Designing a nanobody against a chromosome segregation ATPase-like protein

The chemical problem at this site is to cover greasy side chains while accommodating the charges around them. The target, a chromosome segregation ATPase-like protein from Aphanothecaceae (possibly one domain of it), presents hydrophobic strand and helix residues beside a loop that mixes acids, a base and a methionine. Structures and outcomes here are computed rather than measured, so read every binding effect as a prediction.

The target sequence is MNWYLVSCRPNKRDLFLKQLDFEIDKNQLGDLFLEKISPSDAMYKDMVLLQISDLSSARIHLKKIEQFQKIEARALSERQVQQFLG

The starting nanobody is QVQLQESGGGLVQAGGSLRLSCAASGNTISDWKVGWYRQAPGKEREFVAGIKGGDTNYADSVKGRFTISRDNAKNTVYLQMNSLKPEDTAVYYCAAFEWAPLYLYWGQGTQVTVSS

Predicted complex (target, then binder):
Amino acid sequence: MNWYLVSCRPNKRDLFLKQLDFEIDKNQLGDLFLEKISPSDAMYKDMVLLQISDLSSARIHLKKIEQFQKIEARALSERQVQQFLG
Amino acid sequence: QVQLQESGGGLVQAGGSLRLSCAASGNTISDWKVGWYRQAPGKEREFVAGIKGGDTNYADSVKGRFTISRDNAKNTVYLQMNSLKPEDTAVYYCAAFEWAPLYLYWGQGTQVTVSS
Repeated sequence: MNWYLVSCRPNKRDLFLKQLDFEIDKNQLGDLFLEKISPSDAMYKDMVLLQISDLSSARIHLKKIEQFQKIEARALSERQVQQFLG
Repeated sequence: QVQLQESGGGLVQAGGSLRLSCAASGNTISDWKVGWYRQAPGKEREFVAGIKGGDTNYADSVKGRFTISRDNAKNTVYLQMNSLKPEDTAVYYCAAFEWAPLYLYWGQGTQVTVSS
């Protein structure tokens, strides 16, 4: 399982997270989407770090969410995670 | 590789105005998230303003006084600073975020000094 960077549509991060939580509960995806972290730096206000067990499966569900914009296919290194968390 | 060069800093009296520029070279940054940060002596670097596309955001301390804008033809981002206060004294840095490969570029900074 790895950390991935997700961008949301402008000013829609909170709504994206609400819809993602709904998808996880509705479809029992707790083993697919393991953790979520919102970076606090305003540079990253529309970004979320997601810990995902399988990127291909996660993409299928993410694309259902209107506020989802994109996910970087390359998993984050530990250094990159720290960069986003400050 | 992208290089960011800030300019427009200087000494100004309280109540005055300055316009900072962040010129990018080495790649086009027109669709990148770009922001201004500042760091006063002995303080942590803090966010000032950001722009991506038509979306802008500001720190509460500068809202209404500062305006971020972009000229894509010149590959340059601006910070118009009005009604300057001594508390705005800091080194101002431009930062630009490239989604692939998830890299944040920084300029070298430009000093802004606001005298009372």

Numbering runs sequentially along each chain, not by an antibody scheme. Initially, the binder's CDR3 lies across the target's strands, while K33 in CDR1, D55 and N57 in CDR2, and framework residues Y37 and F47 meet the target's loop from D41 to D46. Each trial makes one substitution in the template, the best design so far. Substituted residues always belong to the binder, and their contact partners to the target.

We begin with A100P in CDR3, where alanine grazes E72. Evaluated for its effect on binding, the substitution is predicted to be strongly unfavorable. No reliable complex emerges, so there are no contacts to interpret, though proline may force an unsuitable bend in the loop.

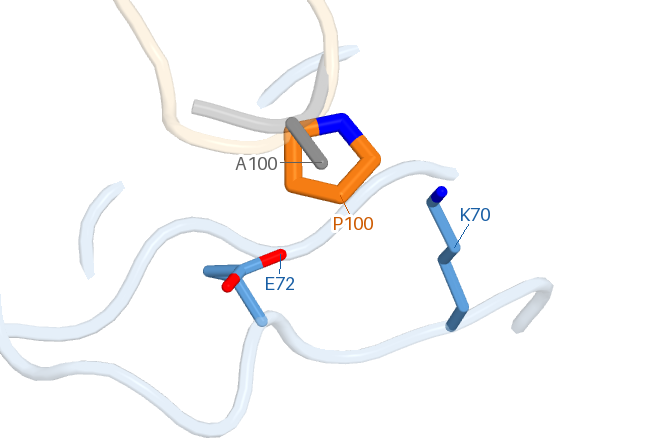
A100P near the target's K70 and E72, with the old side chain gray, the new one orange and target residues blue. Dashes in these pictures mark polar contacts in a single prediction; the discussion ignores those that don't recur across predictions.

Next is P101L, at a CDR3 proline that brushes R74 and Q80. Binding drops, per the model. Leucine makes the same faint contacts. Elsewhere, the binder's K33 gains hydrogen bonds to the target backbone, but its D55 loses a hydrogen bond to N11 and a salt bridge with K45. Proline may help set how the whole binder sits.

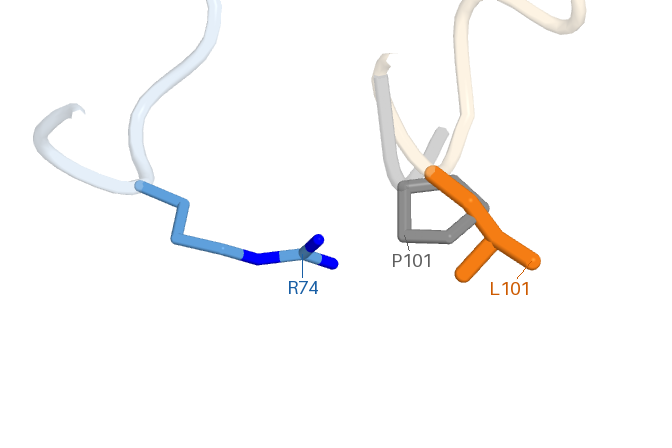
P101L beside the target's R74.

F97L changes a CDR3 ring that rests against L5, Y44, M47 and F84. Swapped into the template, it severely impairs predicted binding. The model cannot place the binder with confidence; leucine is probably too small to span this hydrophobic patch.

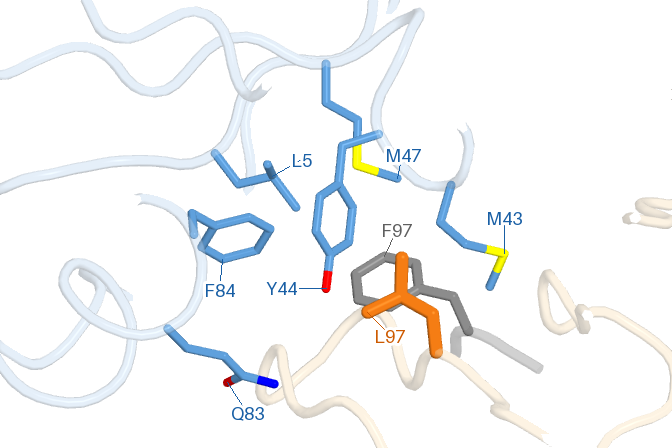
F97L among the target's L5, M43, Y44, M47, Q83 and F84.

K33I replaces a lysine that lies against M43, close to the like charge of K45. The predicted effect is about neutral. Isoleucine keeps the M43 contact, and the binder's L104 now meets M43 too. Removing the charge apparently brings no net benefit, and the template keeps lysine.

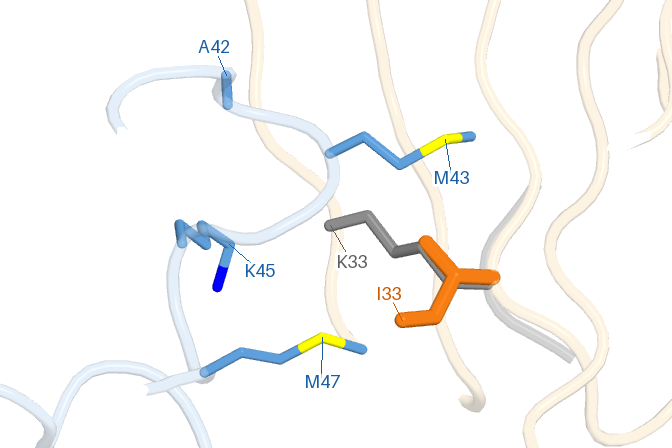
K33I with the target's A42, M43, K45 and M47.

L104F alters a CDR3 leucine in light contact with M43, Y44 and Q83. Modeled binding falls steeply, and no dependable pose is found. A light contact need not mean spare room, and the ring may crowd this spot.

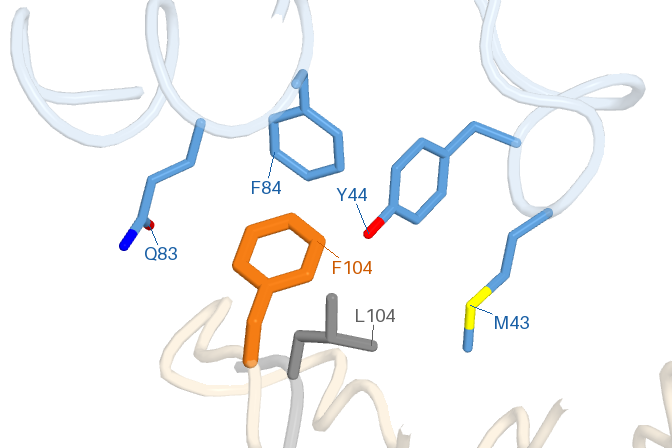
L104F near the target's M43, Y44, Q83 and F84.

P101K returns to the proline at the edge of R74 and Q80. This substitution weakens predicted binding. The backbone of binder residues 100 to 102 gains hydrogen bonds to R74, Q80 and Q83, but W99 loses V6, L102 loses L5, and D55 again loses N11. Both replacements disturb a distant contact, which suggests a structural role for proline.

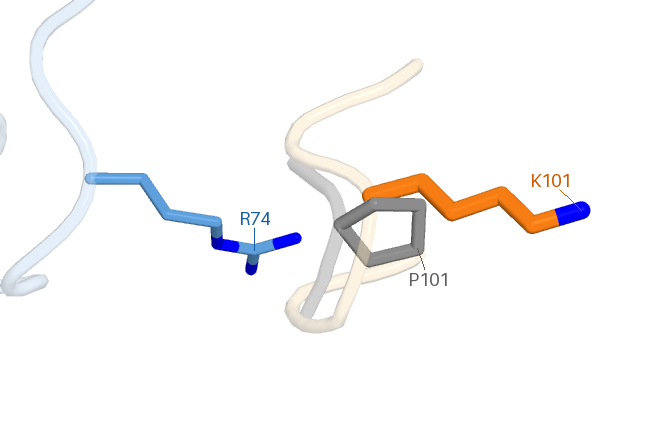
P101K beside the target's R74.

F97R puts arginine in place of the ring contacting L5, Y44, M47 and F84. The computed verdict is strongly unfavorable, with no credible binding mode. Burying a charge among nonpolar side chains is costly, and the ring's packing is presumably lost as well.

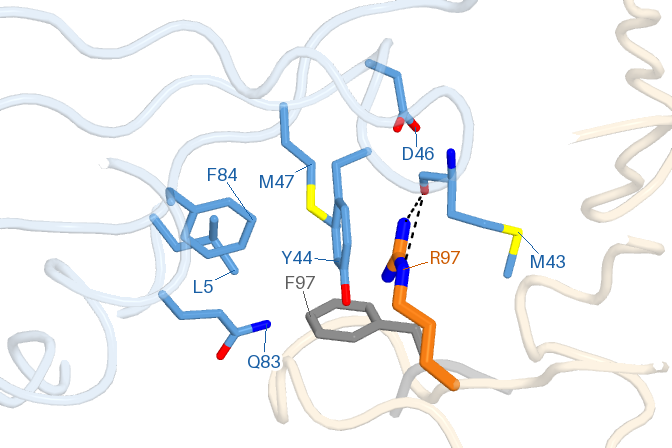
F97R with the target's L5, M43, Y44, D46, M47, Q83 and F84.

With K33R, we revisit the lysine lying against M43 near K45. Binding rises sharply, per the model, and this becomes the template. Arginine keeps the M43 contact and adds a salt bridge with D46, although K45 is still close. The binder's F97 and L104 also settle against M43. Arginine's longer reach probably lets it serve both the methionine and the acid.

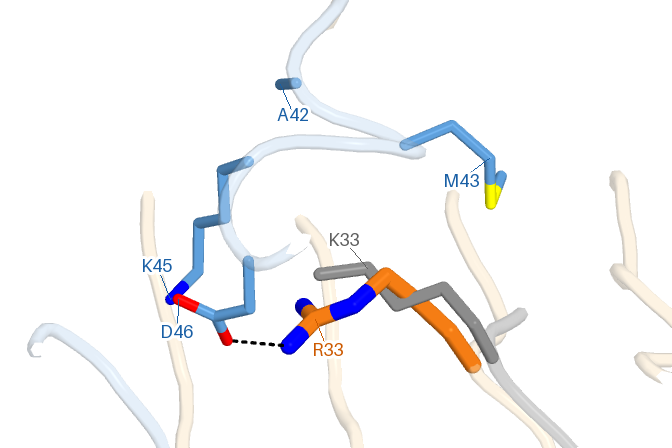
K33R with the target's A42, M43, K45 and D46.

L102F changes a CDR3 leucine that contacts L5 and E72. In the new template it boosts predicted binding and is carried forward. Phenylalanine keeps both partners, adds L76 and F84, and hydrogen bonds to Q83 through its backbone. The binder's P101 gains a backbone hydrogen bond to Q80, while R33 loses its salt bridge. Closer engagement of the target's helix may account for the gain.

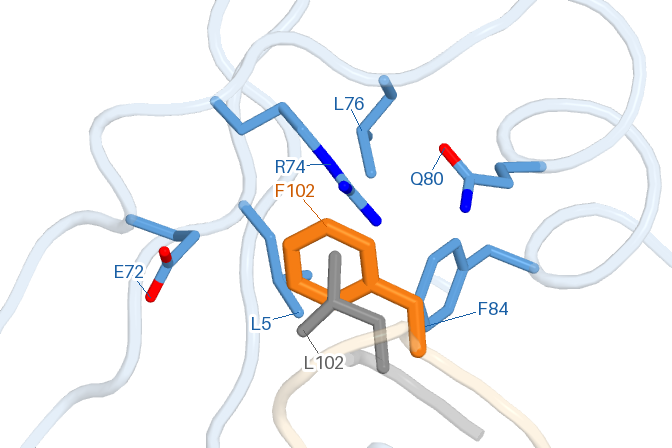
L102F among the target's L5, E72, R74, L76, Q80 and F84.

F102A then removes that ring, which touches L5, E72, L76 and F84. The prediction is favorable, and alanine enters the template. It retains the F84 contact and takes over the backbone hydrogen bond to Q80 from P101. R33 regains its salt bridge with D46, though the binder's W99 loses M47. Bulk is evidently unnecessary here: both replacements for leucine reach the helix, and alanine may do so without pulling R33 off its partner.

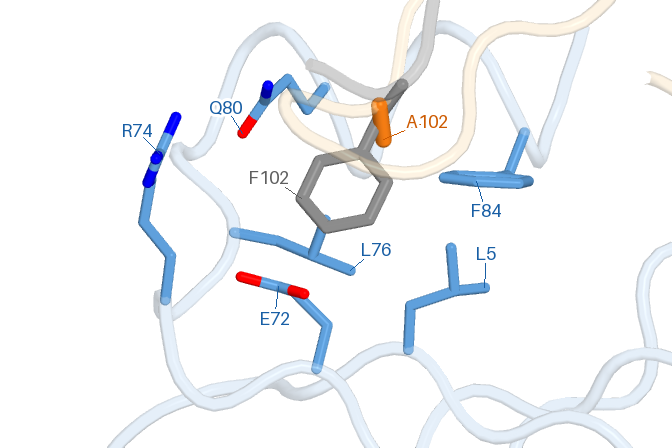
F102A among the target's L5, E72, R74, L76, Q80 and F84.

W99D replaces a CDR3 tryptophan that covers L5, V6, S7, K70 and E72 and hydrogen bonds to E72. Modeled binding drops heavily. Aspartate forms a salt bridge with K70 but sits near the like charge of E72. One ion pair seems a poor exchange for broad coverage of the strands.

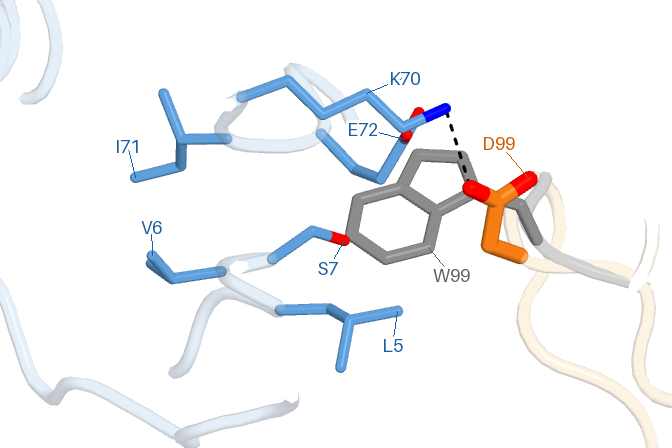
W99D over the target's L5, V6, S7, K70, I71 and E72.

R33A shortens the arginine that contacts M43 and pairs with D46. The substitution impairs predicted binding. Alanine hardly reaches M43 and cannot form a salt bridge. Taken together, the variants suggest that this position benefits from enough side chain to cover M43, and more still from a charge that reaches D46.

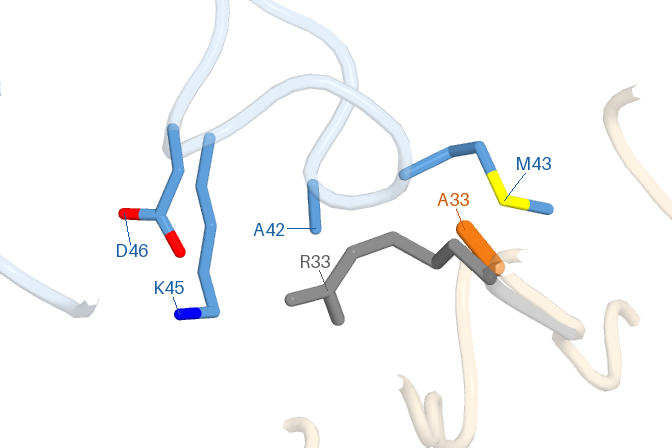
R33A with the target's A42, M43, K45 and D46.

W99K introduces a positive charge at the tryptophan spanning the strands and bonding to E72. The predicted effect is strongly unfavorable. The binder adopts a different pose, in which lysine pairs with E35 instead of E72. The indole probably helps anchor the original arrangement.

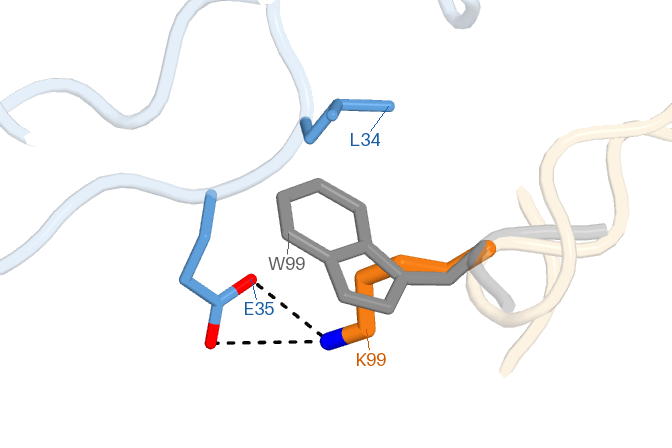
W99K with the target's L34 and E35, the old binder laid onto the new pose.

G35R adds a side chain to a CDR1 glycine that only skims M43. Binding falls sharply, per the model, and no trustworthy pose results. Glycine may leave space for the target's loop that arginine would obstruct.

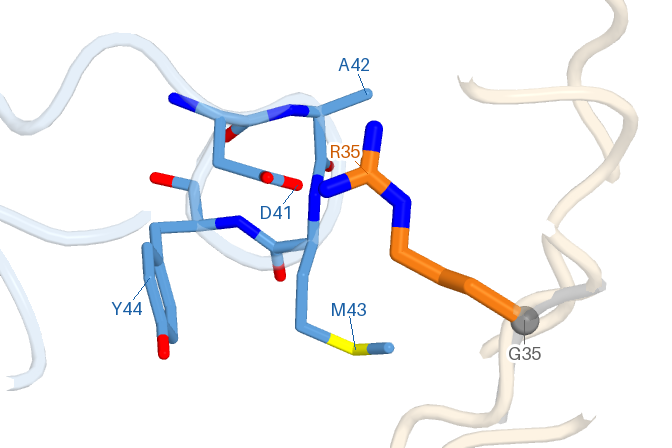
G35R near the target's D41, A42, M43 and Y44, the variant laid onto the earlier design's pose.

F97L is now tried in the current template, where the ring touches M43 as well as L5, Y44, M47 and F84. It again greatly impairs predicted binding. This time there is a pose to inspect, and leucine keeps only Y44 and M47. The binder's W99 gains M47 and I71 but loses its hydrogen bond to E72, and L104 leaves M43. Hydrophobicity alone appears insufficient without the ring's size and shape.

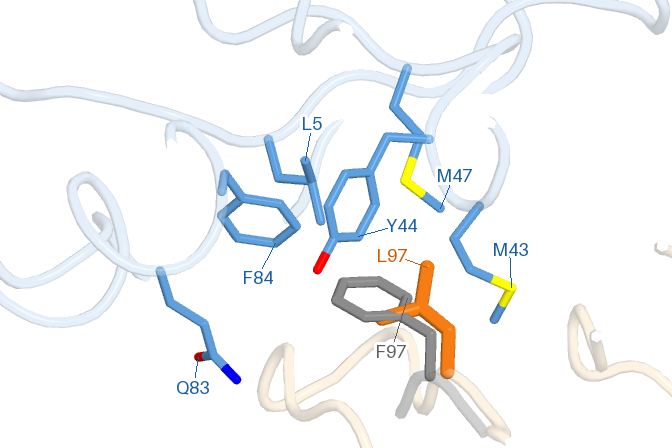
F97L among the target's L5, M43, Y44, M47, Q83 and F84.

W99I puts a branched aliphatic side chain in place of the indole covering L5, V6, S7, K70 and E72. The computed call is strongly unfavorable. Isoleucine touches only M47 and E72 and cannot donate a side-chain hydrogen bond. Like aspartate and lysine, it lacks the broad, flat surface that these strands seem to need.

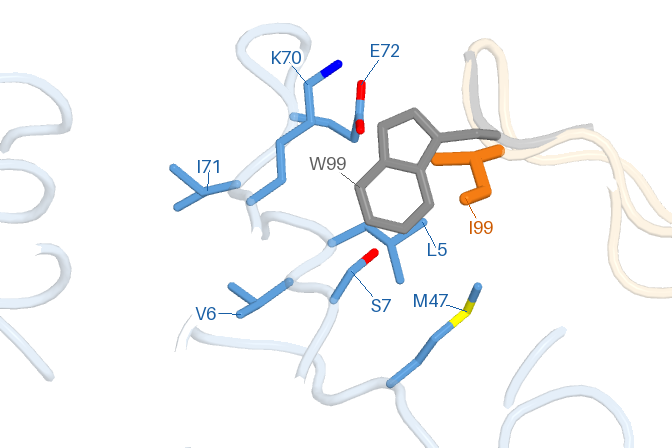
W99I with the target's L5, V6, S7, M47, K70, I71 and E72.

The best design overall is K33R+L102A relative to the start. It has a confidently modeled interface and is predicted to bind far better than the starting nanobody.

Its sequence is QVQLQESGGGLVQAGGSLRLSCAASGNTISDWRVGWYRQAPGKEREFVAGIKGGDTNYADSVKGRFTISRDNAKNTVYLQMNSLKPEDTAVYYCAAFEWAPAYLYWGQGTQVTVSS

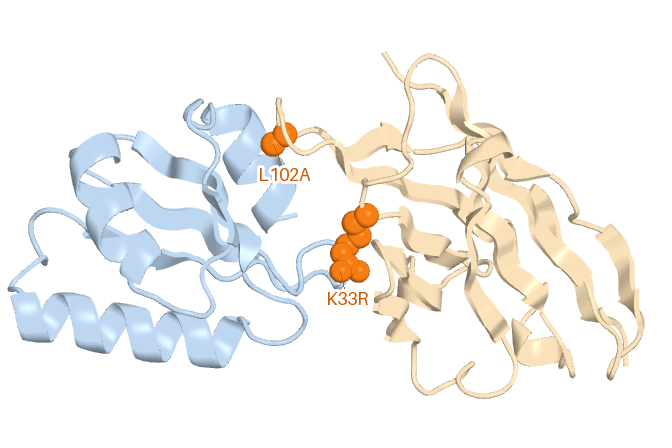
The final complex, with the target pale blue, the binder pale orange and the side chains that differ from the start as orange spheres.

For this target, the predictions favor two aromatic anchors in CDR3: F97 against the hydrophobic patch of L5, M43, Y44, M47 and F84, and W99 across the strands with a hydrogen bond to E72. They favor arginine at binder position 33, covering M43 and reaching D46, and alanine at 102, close to Q80 and F84 on the helix. The binder's Y37, F47, D55 and N57 complete the interface along the target's loop, but are never varied, so their preferences remain untested.

The predictions argue against aliphatic or charged replacements for either anchor, arginine at 35 and phenylalanine at 104. They also favor keeping alanine at 100 and proline at 101, whose slight contacts understate their apparent importance. A new salt bridge or hydrogen bond seems to help only when the surrounding packing survives.